Side-chain swaps in a minibinder against a Methanosarcinales isomerase

The target is phosphoribosylformimino-5-aminoimidazole carboxamide ribotide isomerase from Methanosarcinales.

Target sequence: MFQTVFVFDVYNRNAVHAQGGDRQKYRPVHEISNICTTSDPVGIVRELRPAEVYIADLNRLQGQGEPNINFDVIRGVSELSRTMLDPGISSFEDVAGVLGLAEHLVLGTETASLDSITKIAAAYPSQINVSIDKKNGNILSSDPLMPKDPFEVVKVLNGLEINDIIFLDIDMVGTSSGFDAQFLSLIADISDHNVLLGGGVRDVEDIRQLEAIGIKGALVATGLHNGSIPMKMVR

Starting minibinder sequence: GRFRALRRRFRDPVALRWIDDRVEEMQAAGATERTFEYEGFTFTFEMMDSVVLIAVRPVGAPPDDYFYLILFLEDIERRRAQ

Predicted structure:
């Protein structure tokens, strides 16, 4: 069954919306959303009752404020919905502080080295989702050993006992430009793991196309807030 | 996929001893990348901090016809200490 995942970016205990991928232009989601009357993540989940959510902890990802500032709201969301959490992990030593906050932890290629991803996946089998962060056609990573070719990274991940792979196309996040169906079809063909798409999903027709090419889920934000994707899709 | 059986086969004790010997050789030489041939495949080793990443390609195969073996350096060291 195709998984439609409700996305939260959480900053200082509030659900926020990033405009055009600009990390300095966050607005509380209740100011821009047709479906949210609050920016309290627990309140949103209680009212809308999504089956699964994705949380990005922006405080930890950007190194701003207390590192645990969002833990209470993350824990509250996880009690109500299946949750995958990107807590800004860059090393194996960071995992202990965030264990148990969510069912799955997301490790992004932007922040985690290939060595760290491999070590963590082996220590916590089937508990890790790996996000392949893509910008300008290349893998976004500070690790000089990370392959630049997304197909090569998928082949490495095929050797690991992870849960899902998430493709985050940073150029497409928050836009109406869609996604590269030919590229994603090829990724789905070679991946041994389920592939989810983050960014560029506009409406129900995009979801149908993703399912047809072998993608197993989508992380959705803008389309839910503007009504182009009905809330029933995330329940 | 297609390479699951091969990934499993190259983790047998004979293959692991051969791999362990190549890793020890690379560590002694201070090498971070080397290519070897074994059983009709090319094995390209890349030494990382905690793992060795090995790209395995059938000899003569197209450049994109390969898979990875991933082994922990501490497991290799533990096998050596016995």
């Amino acid at each position: 069954m195709f998984q439609t995942v409700f996305v939260f970016d959480v900053y200082n205990r509030n659900a926020v919306h990033a405009q055009g991928g600009d990390r300095q232009k966050y607005r509380p989601v209740h100011e821009i959303s047709n479906i949210c009357t609050t920016s309290d993540p627990v309140g949103i989940v209680r009212e809308l009752r999504p089956a699964e959510v994705y949380i990005a902890d922006l405080n930890r990802l950007q190194g701003q404020g207390e590192p645990n500032i969002n833990f209470d709201v993350i824990r509250g969301v996880s009690e109500l919905s299946r949750t995958m959490l990107d807590p800004g992990i860059s090393s194996f030593e960071d995992v202990a502080g965030v264990l148990g906050l969510a069912e799955h932890l997301v490790l992004g290629t932007e922040t985690a080295s290939l060595d760290s991803i491999t070590k963590i996946a082996a220590a916590y089998p089937s508990q890790i989702n790996v996000s392949i962060d893509k910008k300008n056609g290349n893998i976004l990573s500070s690790d000089p050993l990370m392959p630049k070719d997304p197909f090569e990274v998928v082949k490495v991940l095929n050797g690991l006992e992870i849960n899902d792979i998430i493709f985050l196309d940073i150029d497409m996040v928050g836009t109406s430009s869609g996604f590269d169906a030919q590229f994603l079809s090829l990724i789905a063909d070679i991946s041994d793991h389920n592939v989810l798409l983050g960014g560029g999903v506009r409406d129900v027709e995009d979801i149908r196309q993703l399912e047809a090419i072998g993608i197993k889920g989508a992380l959705v934000a803008t389309g839910l807030h503007n009504g182009s994707i009905p809330m029933k899709m995330v329940r | 996929g297609r390479f699951r059986a091969l990934r499993r086969r190259f983790r047998d004790p004979v293959a692991l001893r051969w791999i362990d010997d190549r890793v020890e050789e690379m560590q002694a030489a201070g090498a971070t990348e080397r290519t070897f041939e074994y059983e009709g495949f090319t094995f390209t080793f890349e030494m990382m901090d905690s793992v060795v990443l090995i790209a395995v390609r059938p000899v003569g195969a197209p450049p994109d016809d390969y898979f990875y073996l991933i082994l922990f350096l501490e497991d290799i060291e533990r096998r050596r200490a016995q």

All the structures and binding effects described here are computed, and none is measured.

The first candidate carries Y68L, on the binder's fourth strand. The original tyrosine hydrogen-bonds to target E152 and rests against E152, K155 and V156. Compared with the running best, for now the starting design, this binder shows a large loss of predicted affinity. The leucine variant cannot be placed on the target with confidence, so its contacts are unknown. Leucine has neither the hydroxyl nor the broad ring, and either loss could matter. Y68 stays.

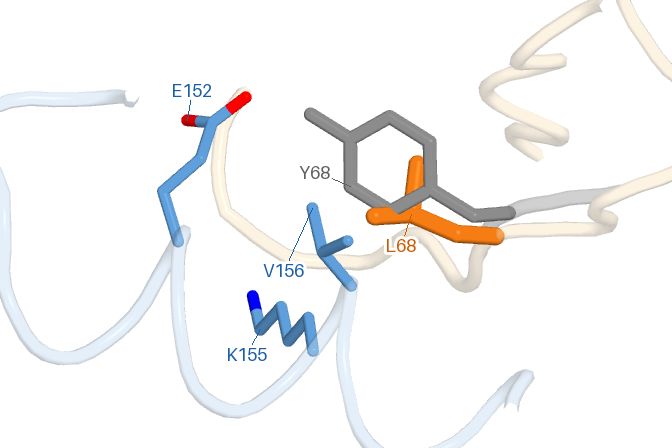
Y68L beside target E152, K155 and V156, with the old side chain in gray, the new one in orange and target residues in blue. These views use one predicted model apiece and draw its polar contacts as dashes; some don't hold up in repeat predictions, and the text doesn't count them.

Next comes L53K, on the binder's third strand, where the leucine leans on target V156. When you put this swap into the binder, predicted affinity falls sharply, and no reliable bound structure emerges. A likely reason is that lysine brings a charge to a hydrophobic contact, and taking a charged group out of water is costly. The swap is dropped.

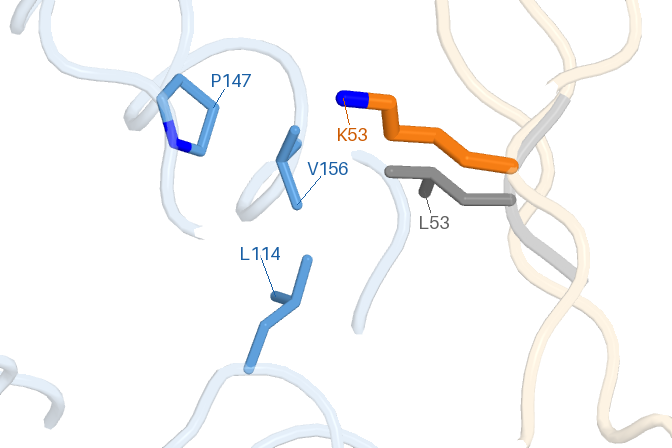
L53K with target L114, P147 and V156.

S50R changes a binder loop serine that hydrogen-bonds to target D115 through both backbone and side chain. Against the target, it makes for a far worse predicted binder, with no dependable model of the complex. An arginine near an aspartate sounds attractive, but such a long side chain probably cannot reproduce serine's close-range geometry. S50 is kept.

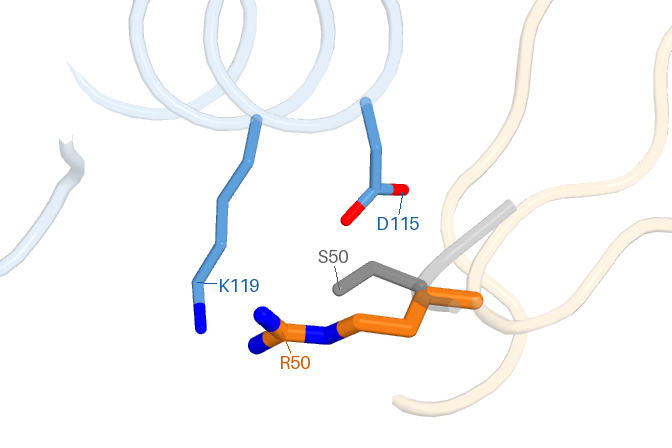
S50R with target D115 and K119.

S50T replaces the same serine, the partner of target D115, with threonine. This swap greatly weakens predicted affinity and is set aside. The binding arrangement is too uncertain to show why. Threonine keeps a hydroxyl but adds a methyl group near the backbone, which may crowd the loop or turn the hydroxyl away from its partner.

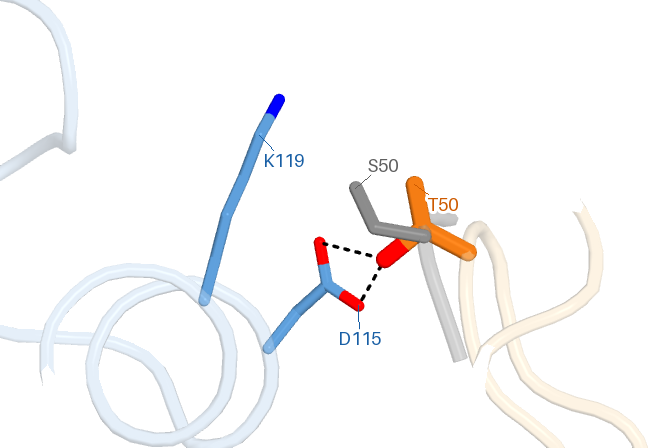
S50T with target D115 and K119.

L53A trims the binder leucine that meets target V156 down to a methyl group. Under this swap, computed affinity goes down steeply, and the binder has no convincing placement. Alanine is nonpolar, but it is probably too short to fill the space between the strand and the target helix. The leucine remains.

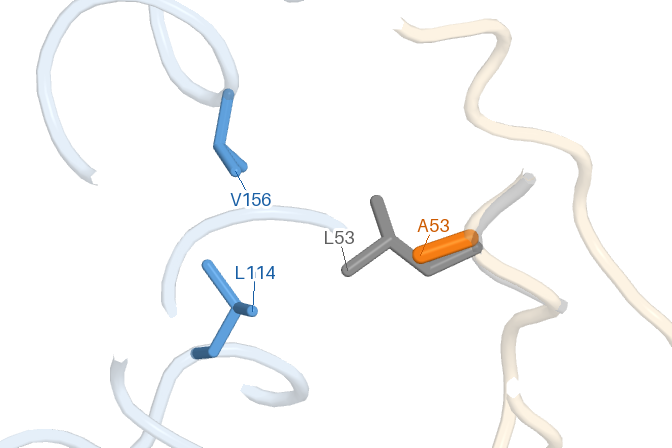
L53A with target L114 and V156.

L53F puts an aromatic ring in place of that same leucine next to target V156. If the binder takes on this swap, its engagement with the target is expected to be severely impaired. There are no trustworthy new contacts to inspect, though the rigid ring may simply not fit. Together, lysine, alanine and phenylalanine suggest that this position needs leucine's size and shape as well as its hydrophobicity. The starting design is still the running best.

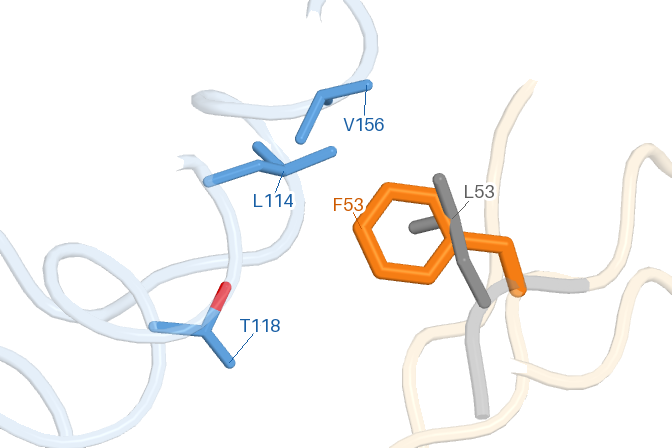
L53F with target L114, T118 and V156.

M48S shortens a binder loop methionine that lies against target L114 and D115. Compared with the running best, this candidate shows a gain in predicted affinity, and the swap is carried forward. The serine only grazes target L145, but its neighbors rearrange. Binder V51 now meets target D115, and binder L53 reaches target L114 and L145. Binder D49 and S50 lose their backbone hydrogen bonds to target D115, and D49 no longer holds its negative charge near that aspartate. The smaller residue may let the third strand settle closer while easing the repulsion.

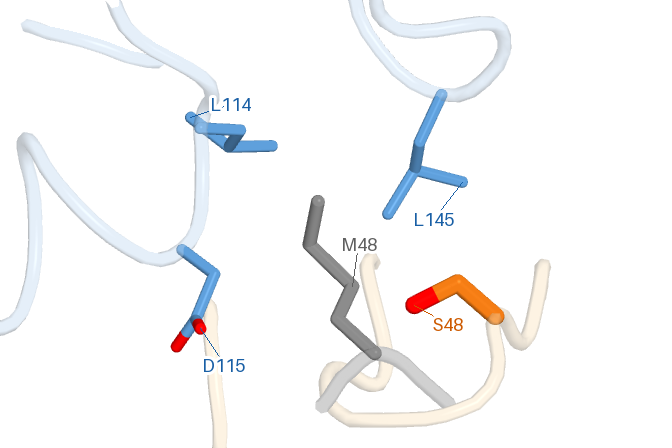
M48S with target L114, D115 and L145.

D49E lengthens the adjacent acidic residue in the binder loop, which now has no lasting contact with the target. When you put it into the binder, predicted affinity more or less holds. The glutamate finds no partner either, so moving the same charge a little farther out presumably matters little. The running best keeps D49.

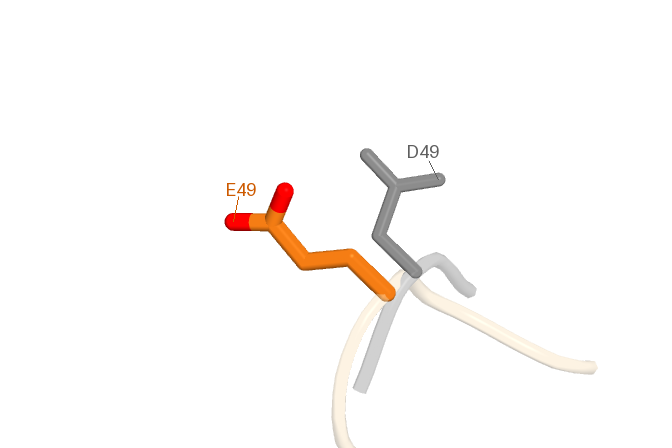
D49E, with no target residue near enough to be drawn.

R4M replaces an arginine on the binder's first helix that does not consistently touch the target in the running best. Against the target, the swap makes for an essentially unchanged binder in the predictions. Methionine also stays unengaged, which may be why giving up the charge has so little effect. R4 is retained.

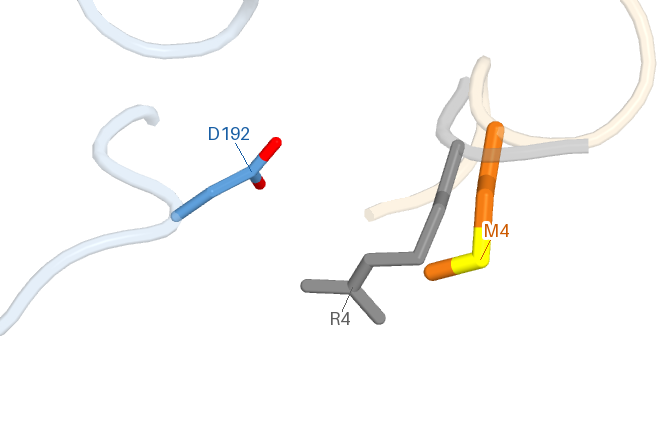
R4M with target D192.

V51I adds a carbon to a valine on the binder's third strand that sits against target D115 and L145. This swap greatly improves predicted affinity and joins M48S in the running best. Isoleucine keeps those contacts and also reaches target L114. Both side chains branch next to the backbone, a shape that suits a strand, so isoleucine probably fills spare hydrophobic space without disturbing the fold.

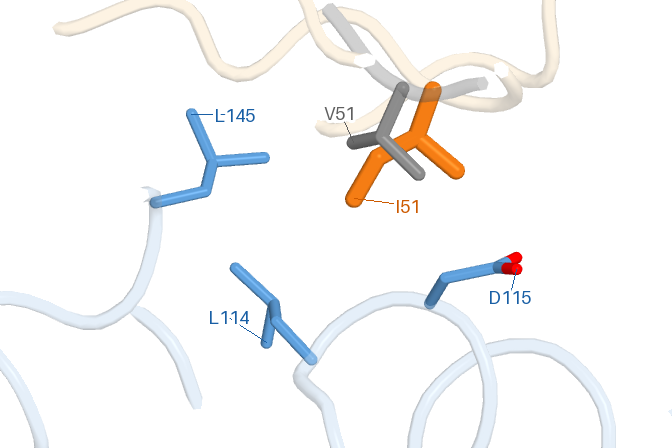
V51I with target L114, D115 and L145.

E46R reverses a charge on the binder's second strand, where the glutamate only brushes target L145. Under this swap, predicted affinity goes up, and the candidate becomes the running best. The arginine lies along target L145 and hydrogen-bonds to the backbone of target P144 and L145. Backbone carbonyl oxygens carry a partial negative charge, so this target loop plausibly prefers a long, positive neighbor to an acidic one.

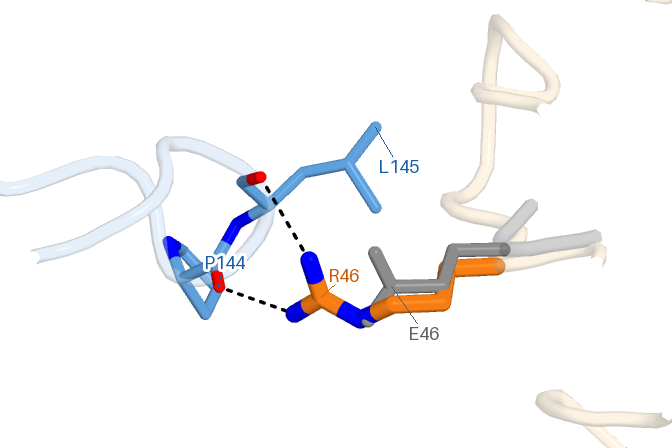
E46R with target P144 and L145.

I70T puts a smaller, polar residue on the binder's fourth strand, where the isoleucine currently touches target L114. If the binder takes on this swap, its engagement is predicted to be impaired. Threonine contacts target T118 instead. Elsewhere, binder S48 gains a hydrogen bond to target D115 and binder F72 meets target A122, while binder G1 loses its backbone hydrogen bond to target D192. The new contacts apparently do not make up for that loss and the reduced hydrophobic cover. I70 stays.

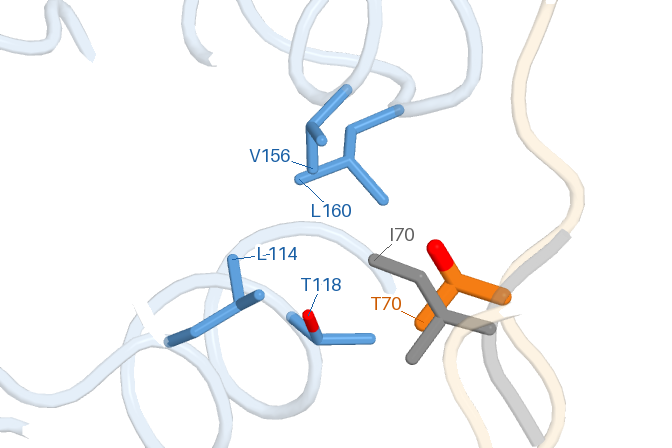
I70T with target L114, T118, V156 and L160.

Y66R replaces a binder loop tyrosine that rests on target K155. Compared with the running best, the binder carrying it shows a gain in computed affinity, so the swap is kept. The arginine trades the lysine contact for a salt bridge with target E152. Pairing with that acid seems to be worth more here than laying a ring against the lysine.

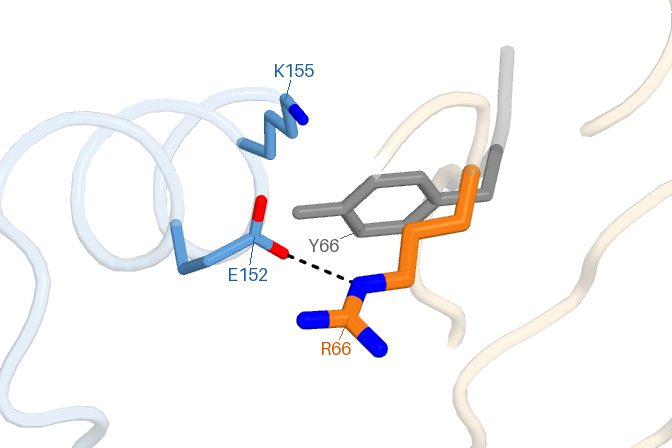
Y66R with target E152 and K155.

R46K exchanges one positive residue for another where the binder's arginine contacts target L145 and bonds to the backbone of P144 and L145. When you put lysine here, predicted affinity roughly holds. The lysine only skims target L145, and the hydrogen bonds are gone. This suggests that the earlier gain owes more to adding a positive charge, or removing a negative one, than to those particular bonds. R46 remains in the running best.

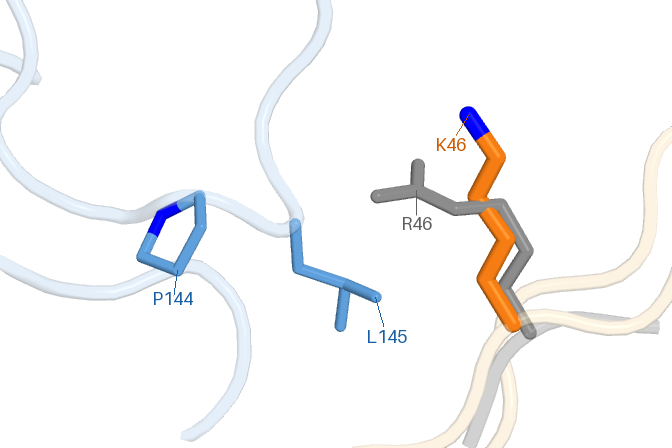
R46K with target P144 and L145.

F72Y adds a hydroxyl to a ring on the binder's fourth strand that covers target T118, K119 and A122. Against the target, it makes for a binder of about the same predicted strength. Tyrosine still lies on target T118 and K119 and hydrogen-bonds to their backbone, but loses touch with A122. The polar gain and the nonpolar loss may cancel. F72 is kept.

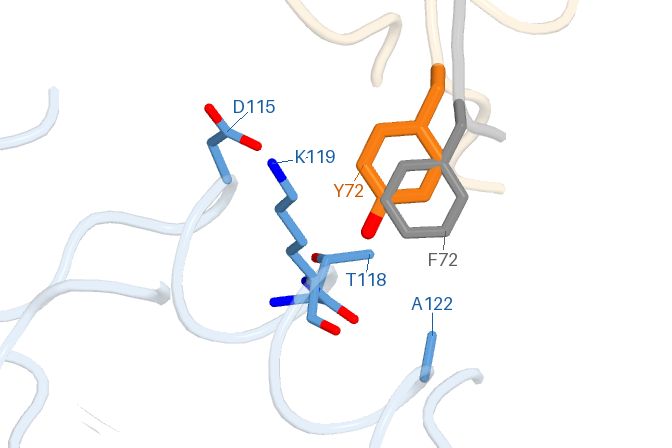
F72Y with target D115, T118, K119 and A122.

R66K substitutes lysine for the binder arginine that pairs with target E152. This swap leaves predicted affinity about where it is. Lysine forms the same salt bridge, which suggests that a positive charge on a long, flexible side chain is what counts here. The running best keeps R66.

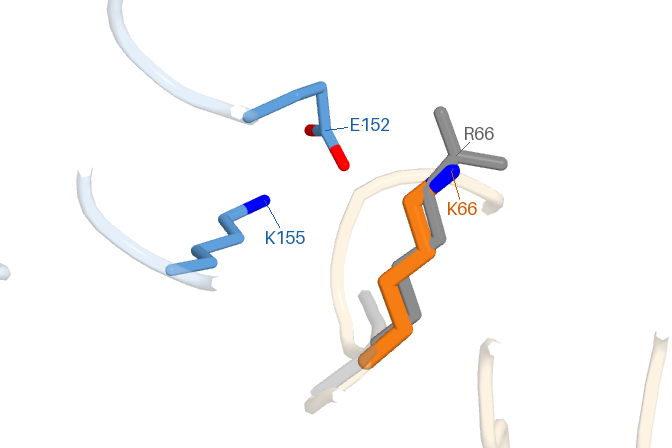
R66K with target E152 and K155.

The best design overall carries M48S, V51I, E46R and Y66R. It is predicted to bind far better than the starting design, and its interface is modelled with confidence.

Final minibinder sequence: GRFRALRRRFRDPVALRWIDDRVEEMQAAGATERTFEYEGFTFTFRMSDSIVLIAVRPVGAPPDDRFYLILFLEDIERRRAQ

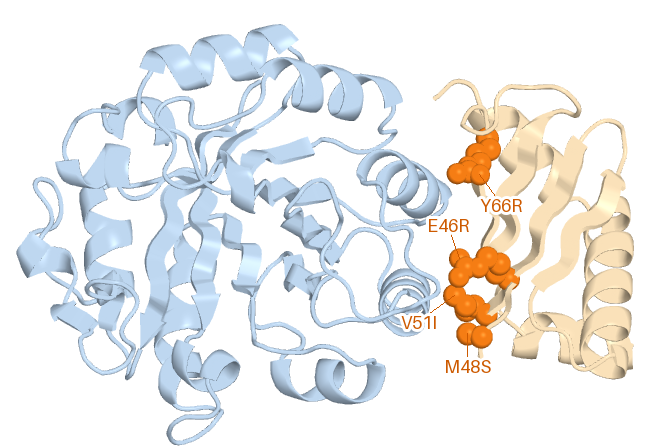
The whole final complex, with the target in pale blue, the binder in pale orange and the side chains that differ from the start as orange spheres.

For this target, the predictions favor a closely fitted hydrophobic center. Binder I51, L53 and I70 together cover target L114, L145, V156 and L160, with isoleucine preferred over valine at 51 and leucine the best option tried at 53. Aromatic rings flank them. Binder Y68 lies on target K155 and V156 and bonds to E152, while either phenylalanine or tyrosine at binder position 72 covers target T118 and K119.

Around that center, the predictions favor small serines at binder positions 48 and 50, which both hydrogen-bond to target D115 in the final model. They also favor arginine or lysine at binder position 46, beside target L145, and at 66, opposite target E152. Binder G1, R4 and R7 engage target D192 in the final model, and binder D64 makes a backbone hydrogen bond to target K155. Of these, only R4 is varied, with little effect at a stage when it has no steady partner.

The changes to avoid in the binder, going by these predictions, are a charged, much smaller or bulkier residue at 53, a residue larger than serine at 50, leucine in place of the ring at 68, a small polar side chain at 70, and a return to glutamate at 46.